User: The target is peroxiredoxin from Pseudomonadota.

Target sequence: MTGLTVIVTTPDRVRFRAGLTLAIAQRALGGRVRLYCHEASVALLTQALRDDDDSAALASAGLPDRQGLIAMAQANGVTLIACQTGMAMMGLAMDGLADGVEAGGMMGLLADLGDDRLVTV

Starting minibinder sequence: LLRHLSRRARRQIAVMAYQFLAITADFYTEQFGDRDAARVLALFQSGRFREARREAARLARERRGSARGDFEAIALFIEEFGPDEAAEVLRELQ

Structure prediction before any mutation:
Amino acid sequence: MTGLTVIVTTPDRVRFRAGLTLAIAQRALGGRVRLYCHEASVALLTQALRDDDDSAALASAGLPDRQGLIAMAQANGVTLIACQTGMAMMGLAMDGLADGVEAGGMMGLLADLGDDRLVTV
Amino acid sequence: LLRHLSRRARRQIAVMAYQFLAITADFYTEQFGDRDAARVLALFQSGRFREARREAARLARERRGSARGDFEAIALFIEEFGPDEAAEVLRELQ
């Protein structure tokens, strides 16, 4: 199965949910799946220091919140990658990210792209 | 492979590639204590470009996950530009 690389371009929670949903769905169909958060969007990969604003509403609808989707993506073998430049911009260290998130750069992502489909959200 | 580009275009790409090497090496040094990554940058900054390329290529084979791609990219850019362009970029960015 051809792989998929997803680039998250903005720190928008709605787009991030769509990106994670896309990644999980593709992973269920097979092939490797990587999701890379560019620049400021690395903030979406942080551990919750407090509940996201929409966590209660999502729970009431029976839907996972941001952290739940991250955990689900990783449990299904989606690789989550934080942009090194973005971490520097946001003052983040690896221990501030969700467990299992990797660090990487855009050039490294593309050097290792292979035959993956490449999408941005 | 970049030979068809103007001198100015090649220079801009070389600067971006050096910035990537520096950011990457500093990141792995600071976040993971990766002395081998620091050594790649130090070799490059000392003008030891063949050694820097060989060390980056070795790290690309030995590291796992996304780090593999990072060091693969570093090794490729050092090879693509060669020593004359690398030296020129170092002189301007110091």
């Amino acid at each position: 199965m051809t792989g998929l690389t997803v680039i998250v371009t903005t720190p928008d929670r709605v787009r991030f949910r769509a990106g994670l949903t896309l990644a999980i769905a593709q992973r269920a169909l097979g092939g490797r799946v990587r999701l890379y958060c560019h620049e400021a969007s690395v903030a979406l990969l942080t551990q919750a220091l407090r509940d996201d604003d929409d966590s209660a509403a999502l729970a009431s609808a029976g839907l996972p919140d941001r952290q739940g989707l991250i955990a689900m993506a990783q449990a299904n073998g989606v690789t989550l990658i934080a942009c090194q430049t973005g971490m520097a911009m946001m003052g983040l260290a690896m221990d501030g990210l969700a467990d299992g998130v990797e660090a990487g750069g855009m050039m490294g992502l593309l050097a290792d792209l292979g035959d993956d489909r490449l999408v941005t959200v | 492979l970049l030979r068809h580009l103007s001198r100015r275009a090649r220079r801009q790409i070389a600067v971006m590639a050096y910035q990537f090497l520096a950011i990457t090496a500093d990141f792995y040094t600071e976040q993971f204590g990766d002395r081998d990554a620091a050594r790649v940058l130090a070799l490059f900054q000392s003008g030891r470009f063949r050694e820097a390329r060989r060390e980056a290529a070795r790290l690309a084979r030995e590291r796992r996950g996304s780090a593999r791609g990072d060091f693969e990219a570093i090794a490729l850019f050092i090879e693509e530009f060669g020593p004359d362009e690398a030296a020129e970029v170092l002189r301007e960015l110091q």

All structures and binding outcomes here are computed predictions, not measurements.

Could you give me your best estimate of whether the binder mutations A17F and E72K strengthen, weaken or preserve binding?

Expert: They strengthen it, by this estimate, and both are kept. The starting design has no reliable placement on the target. In the mutant, Lys72 on binder helix 4 forms a salt bridge with target Asp112, while Phe17 on helix 1 grazes target Met107. Replacing a negative charge with a positive one near an aspartate plausibly helps, though the two mutations are not tested separately.

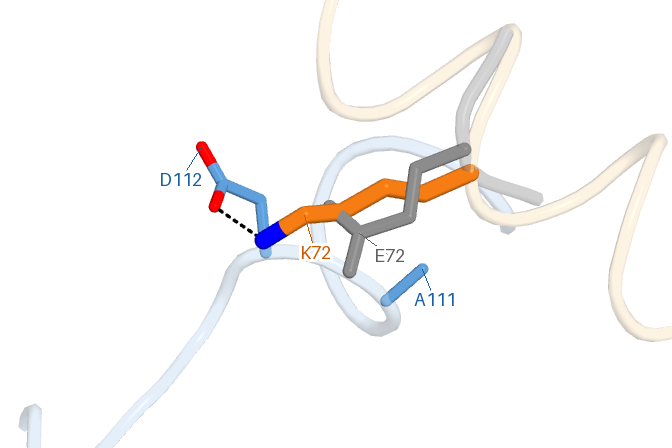
E72K beside target Ala111 and Asp112, with the old side chain gray, the new one orange and target residues blue. The close-ups each come from a single predicted structure, whose polar contacts are dashed; the discussion ignores those that don't recur across predictions.

User: Should I expect F27E with Y28H to leave binding intact, or change it?

Expert: Expect a large change for the worse, so neither is kept. Binder Phe27 rests against target Gln84, Met87, Met94 and Ala103, and its neighbor Tyr28 brushes Gln84 and Ala103. The mutant cannot be placed with confidence. A charged glutamate probably suits this largely nonpolar patch poorly, although His28 may contribute.

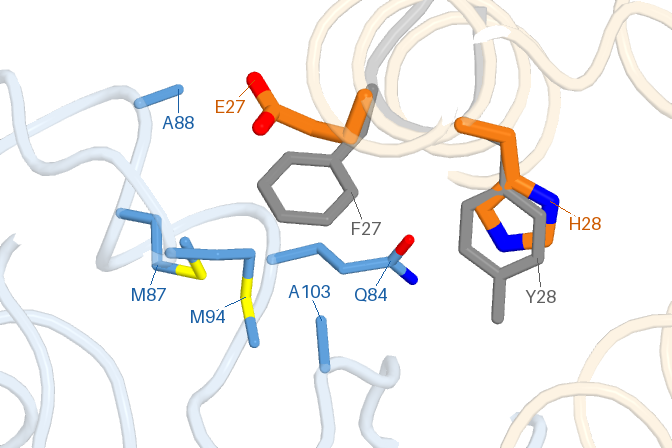
F27E and Y28H with target Gln84, Met87, Met94 and Ala103.

User: Does F27P with F32V leave the binder's affinity intact?

Expert: No, predicted affinity drops sharply, and the pair is discarded. The binder gives up the Phe27 ring along with Phe32, which lies against target Met94, and no dependable complex emerges. Both replacements offer less nonpolar surface, and proline may also distort helix 1.

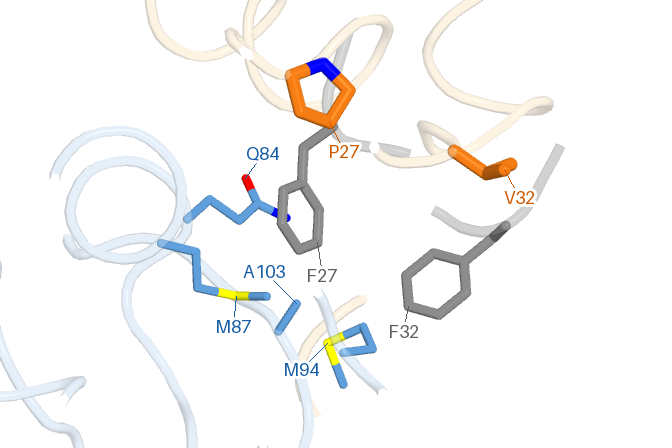
F27P and F32V with target Gln84, Met87, Met94 and Ala103.

User: Is the mutant with I23F and F81I a stronger binder than the best design so far?

Expert: Yes, it is predicted to be stronger, and both mutations carry forward. Binder Ile23 meets only target Gln84, whereas Phe23 spreads across Gln84, Thr85 and Ala88. Binder position 81 makes no lasting contact either way. The broader ring is the likelier contributor, despite losses elsewhere: binder Phe20 leaves target Gly105, Phe27 leaves Met94, and Thr24 loses its hydrogen bond to Gln84.

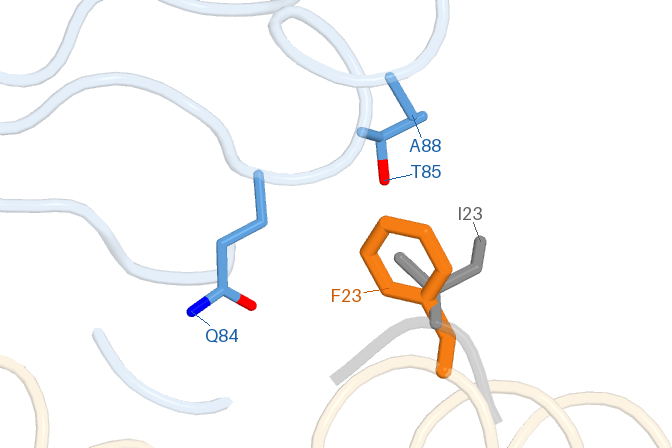
I23F with target Gln84, Thr85 and Ala88.

User: How does F17A with R35P stack up against the best design so far?

Expert: Ahead of it in predicted binding, so both stay. Binder Phe17, by now resting on target Met107, returns to the original alanine and loses that contact, while binder Phe77 takes up contact with Met107. Position 35, in binder helix 2, has no persistent target partner as arginine or proline. The helices may settle differently around Met107, but the contacts do not clearly explain the gain.

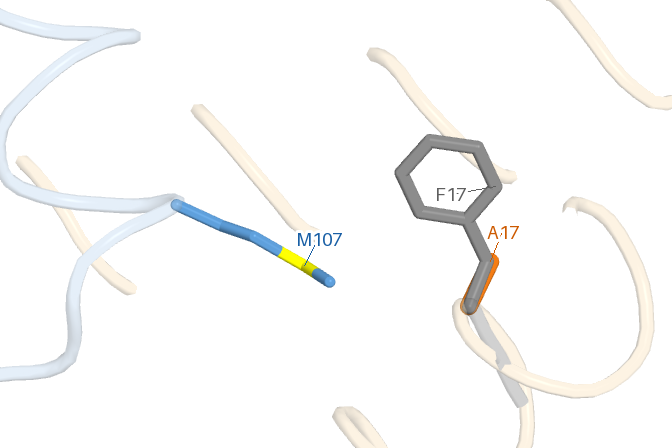
F17A with target Met107.

User: By your best estimate, do G69S and D70L strengthen, weaken or preserve binding?

Expert: They weaken it greatly, by this estimate, and are dropped. Binder Asp70 hydrogen-bonds to target Gln84 and the backbone of Gly105, while binder Gly69 skims Gly108, Ala111 and Asp112. The mutant has no convincing binding position. Leucine's side chain cannot make those hydrogen bonds, a likely cost, though the serine may matter too.

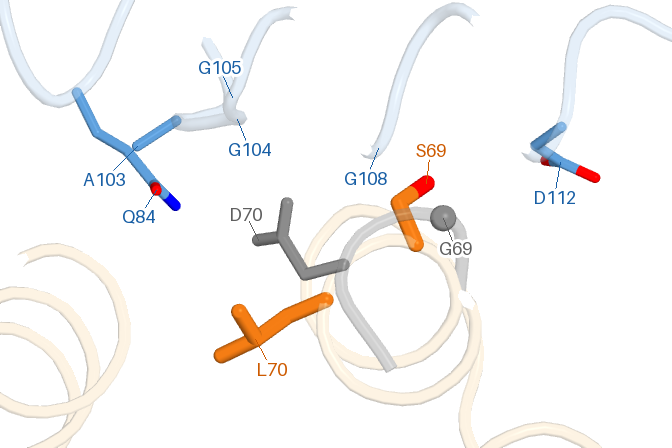
D70L and G69S, overlaid on the earlier design's pose, with target Gln84, Gly105, Gly108 and Asp112.

User: Should I expect F27Y with G69Q to preserve binding, or change it?

Expert: Change it, much for the worse, according to the prediction, so the design stays as it is. The mutant finds no reliable fit. Tyrosine adds a hydroxyl where binder Phe27 meets target Gln84, Met87 and Ala103, and glutamine adds bulk where binder Gly69 lies close to the target. Either could disturb the interface.

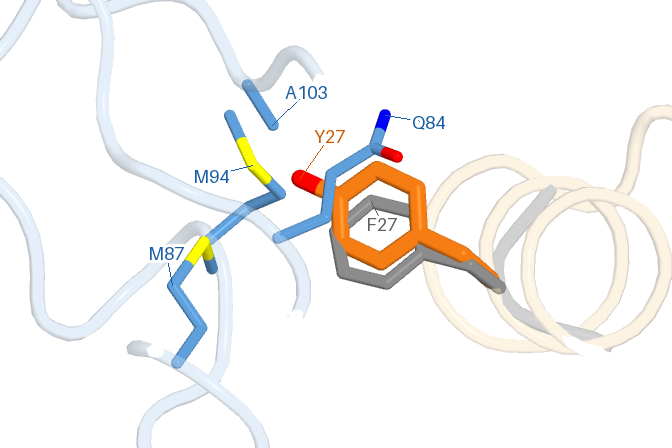
F27Y, overlaid on the earlier design's pose, with target Gln84, Met87, Met94 and Ala103.

User: Does F20Y with A73K leave affinity intact?

Expert: No, computed affinity falls steeply, and neither is retained. Binder Phe20 and Ala73 both sit against target Met107, whereas the mutant's placement is uncertain. A long, charged lysine may fit badly where a small alanine meets methionine, but the tyrosine's effect cannot be separated out.

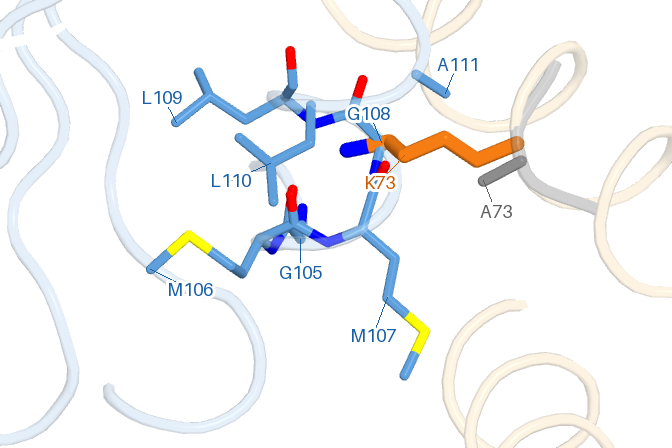
A73K, overlaid on the earlier design's pose, with target Met107 and its neighbors from Gly105 to Ala111.

User: Is the mutant with S66Q and D70H a stronger binder than the best design so far?

Expert: No, it is predicted to be far weaker and is set aside. Binder Ser66 makes both a backbone and a side-chain hydrogen bond with target Glu102. Gln66 lies against target Ile81 and Glu102 through Gly104, but lacks the backbone bond. Binder His70 merely brushes Gly108, losing both bonds made by Asp70.

Elsewhere, binder Ala17 and Leu21 replace Met16 against target Met107, and binder Thr24 bonds to Gln84, while binder Gln31 loses its Ala93 contact and its bond to the Met94 backbone. The added contacts apparently cannot make up for the lost hydrogen bonds.

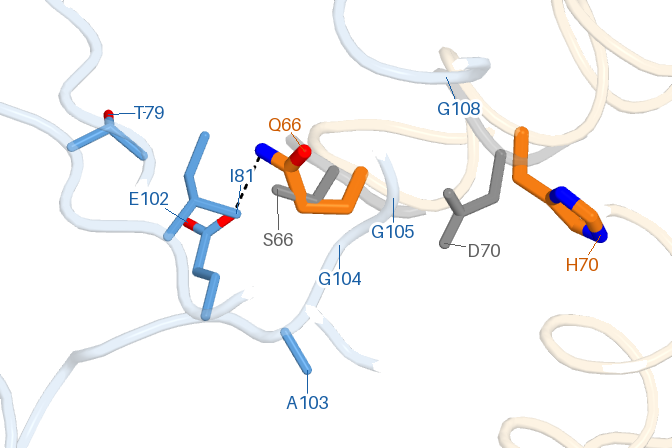
S66Q and D70H with target Ile81, Glu102, Ala103, Gly104, Gly105 and Gly108.

User: How does F27Y with D70G compare with the best design so far?

Expert: Far behind it in predicted binding, so both are left out. No trustworthy arrangement emerges. Glycine removes the binder carboxylate that bonds to target Gln84 and Gly105, while tyrosine brings a polar group to the patch around target Met87. Either change could be responsible.

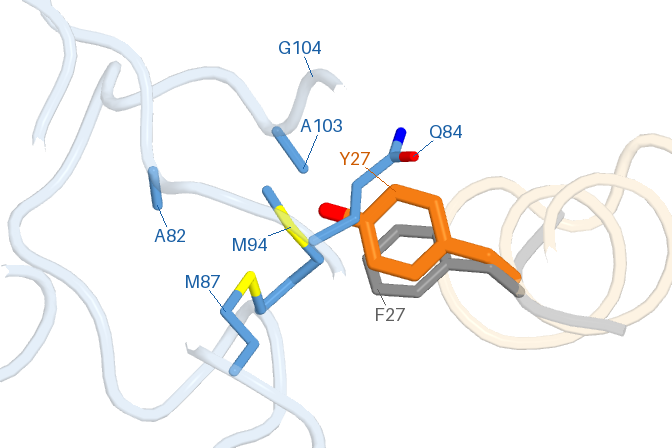
F27Y, overlaid on the earlier design's pose, with target Gln84, Met87 and Ala103.

User: What is your best estimate for F23I with S66Q: does it strengthen, weaken or preserve binding?

Expert: It weakens binding greatly, by this estimate, and is not adopted. Binder Ile23 only grazes target Thr85, where the ring covers Gln84, Thr85 and Ala88. Binder Gln66 again trades the backbone bond with Glu102 for wider contact. Binder Phe27 regains Met94, but Lys72 no longer nestles against target Asp112. Both the smaller side chain at 23 and the missing bond plausibly hurt.

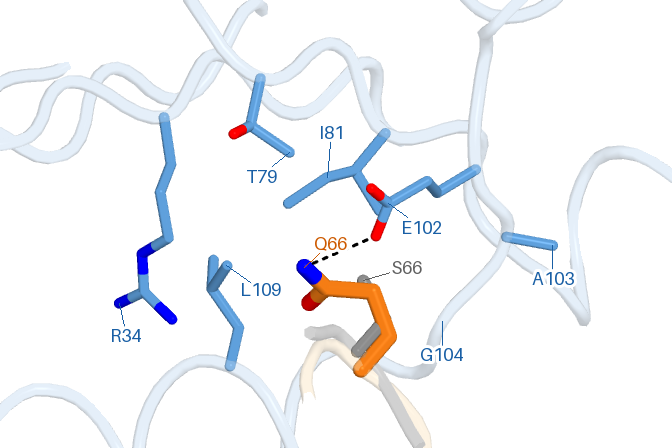
S66Q with target Ile81, Glu102, Ala103 and Gly104.

User: Should I expect Q31E with S66H to leave binding intact, or change it?

Expert: Expect it to become much worse, so neither carries forward. Binder Gln31 lies against target Ala93 and Met94 and hydrogen-bonds to the Met94 backbone. Glu31 hardly reaches them, perhaps because its side chain cannot donate a hydrogen bond. Binder His66 keeps the backbone bond with Glu102 and loses the other, while bonding to the Gly105 backbone and contacting Ile81, Gly104 and Leu109.

Binder Ala17 and Leu21 replace Met16 and Phe77 at target Met107, and the bond from binder Thr24 to Gln84 returns, apparently without compensating.

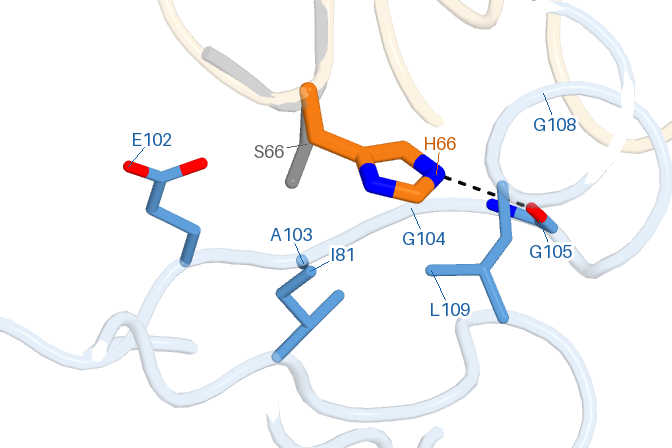
S66H with target Ile81, Glu102, Gly104, Gly105 and Leu109.

User: Does F20Q with L90A leave the binder's affinity unchanged?

Expert: No, predicted affinity actually increases, and both are kept. Binder Phe20 rests on target Met107, which Gln20 touches only lightly. Position 90, in binder helix 5, has no sustained target contact before or after. The contacts do not explain this improvement.

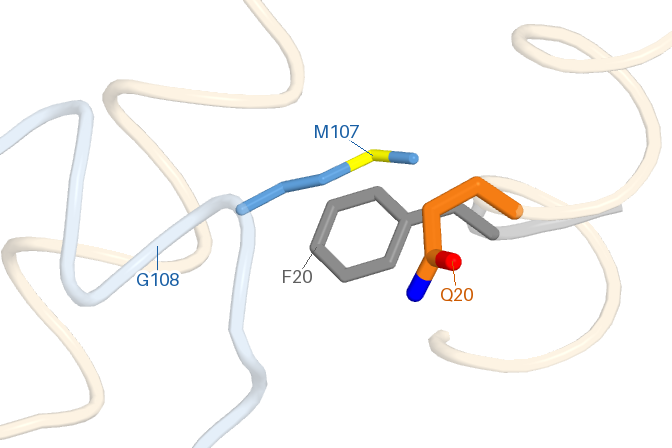
F20Q with target Met107 and Gly108.

User: Is the mutant with Q20E and R68L a stronger binder than the best design so far?

Expert: No, it is weaker in the prediction and is passed over. Binder Arg68 forms a salt bridge with target Asp112, though it also sits near the positive target Arg32. Leu68 still touches Asp112 but has neither charge interaction. Binder Glu20 grazes Thr85 as well as Met107. The binder gains the Ala17, Leu21 and Thr24 contacts again, while Phe77 leaves target Met107. The salt bridge may be worth more than relief from repulsion, although the new charge at 20 could also cost something.

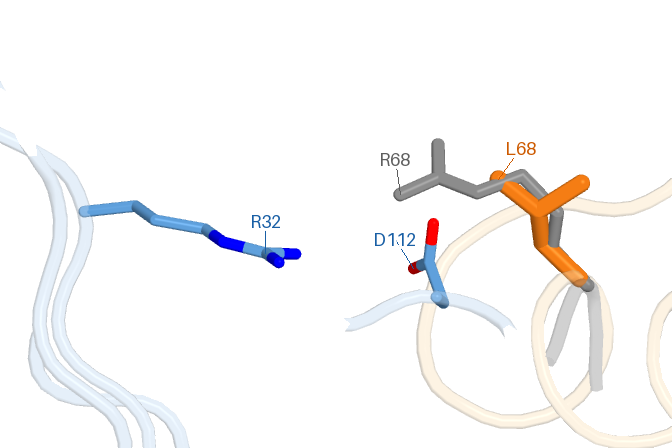
R68L with target Arg32 and Asp112.

User: How does F32V with G69N stack up against the best design so far?

Expert: Behind it in modeled binding, so neither stays. Binder Val32 loses the ring's contact with target Met94. Binder Asn69 fits against Gly108 and Asp112 and hydrogen-bonds to the latter, so a side chain can be accommodated there.

On the binder, the Ala17, Leu21 and Thr24 contacts appear and Arg68 moves clear of target Arg32, but Gln31 loses its bond to the Met94 backbone and Lys72 its close fit against Asp112. A looser hold around target Met94 may outweigh the gains.

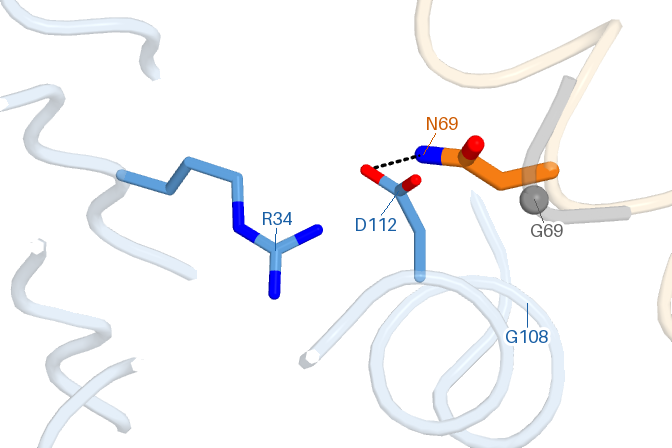
G69N with target Arg34, Gly108 and Asp112.

User: Could you estimate whether F23I with F32V strengthens, weakens or preserves binding?

Expert: It weakens it, by this estimate, and is not kept. Binder Ile23 holds target Gln84 and Thr85 but misses Ala88, and Val32 loses target Met94. Binder Phe27 also leaves Met87, Gln31 loses its Met94 bond and Phe77 leaves Met107, while the Ala17, Leu21 and Thr24 contacts reappear. Shrinking two rings probably changes how helix 1 sits.

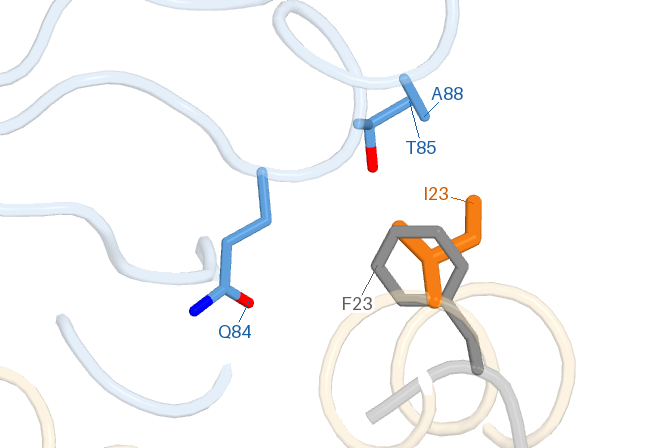
F23I with target Gln84, Thr85 and Ala88.

User: Which design is best overall, and what does this target want from a binder?

Expert: The best carries F20Q, I23F, R35P, E72K, F81I and L90A. It is predicted to bind far better than the start, with a confidently modeled interface.

Final sequence: LLRHLSRRARRQIAVMAYQQLAFTADFYTEQFGDPDAARVLALFQSGRFREARREAARLARERRGSARGDFKAIALFIEEIGPDEAAEVARELQ

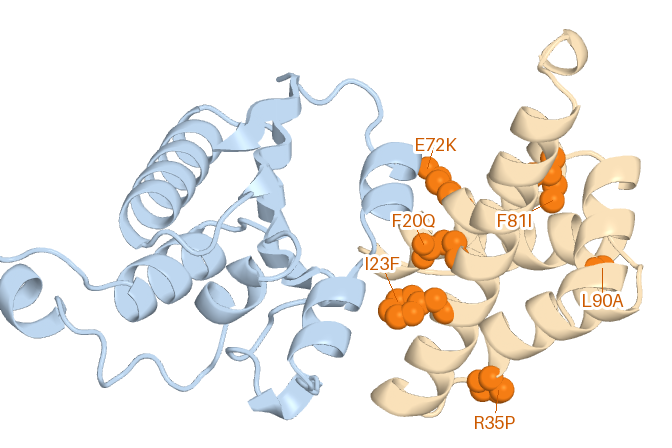
The final complex, with the target pale blue, the binder pale orange and side chains that differ from the start as orange spheres.

The predictions favor an interface built on binder helices 1 and 4, though paired mutations make each position's preference an inference. On helix 1, they favor phenylalanines: Phe23 over target Gln84, Thr85 and Ala88, Phe27 against Gln84, Met87 and Ala103, and Phe32 on Met94. The neutral amide of binder Gln31 bonds to the backbone of target Leu92 and Met94.

On helix 4, they favor short hydrogen-bonding side chains, with Ser66 for target Glu102 and Asp70 for target Gln84 and Gly105. The binder's positive Arg68 and Lys72 pair with target Asp112, while its nonpolar Ala73 and Phe77 cover target Met107.

The predictions disfavor mutants that shrink the three helix 1 rings, add polarity at binder position 27, put charge at 31 or 73, enlarge Ser66, or replace Arg68, Gly69 or Asp70. Extra contacts elsewhere do not rescue predicted binding in those mutants.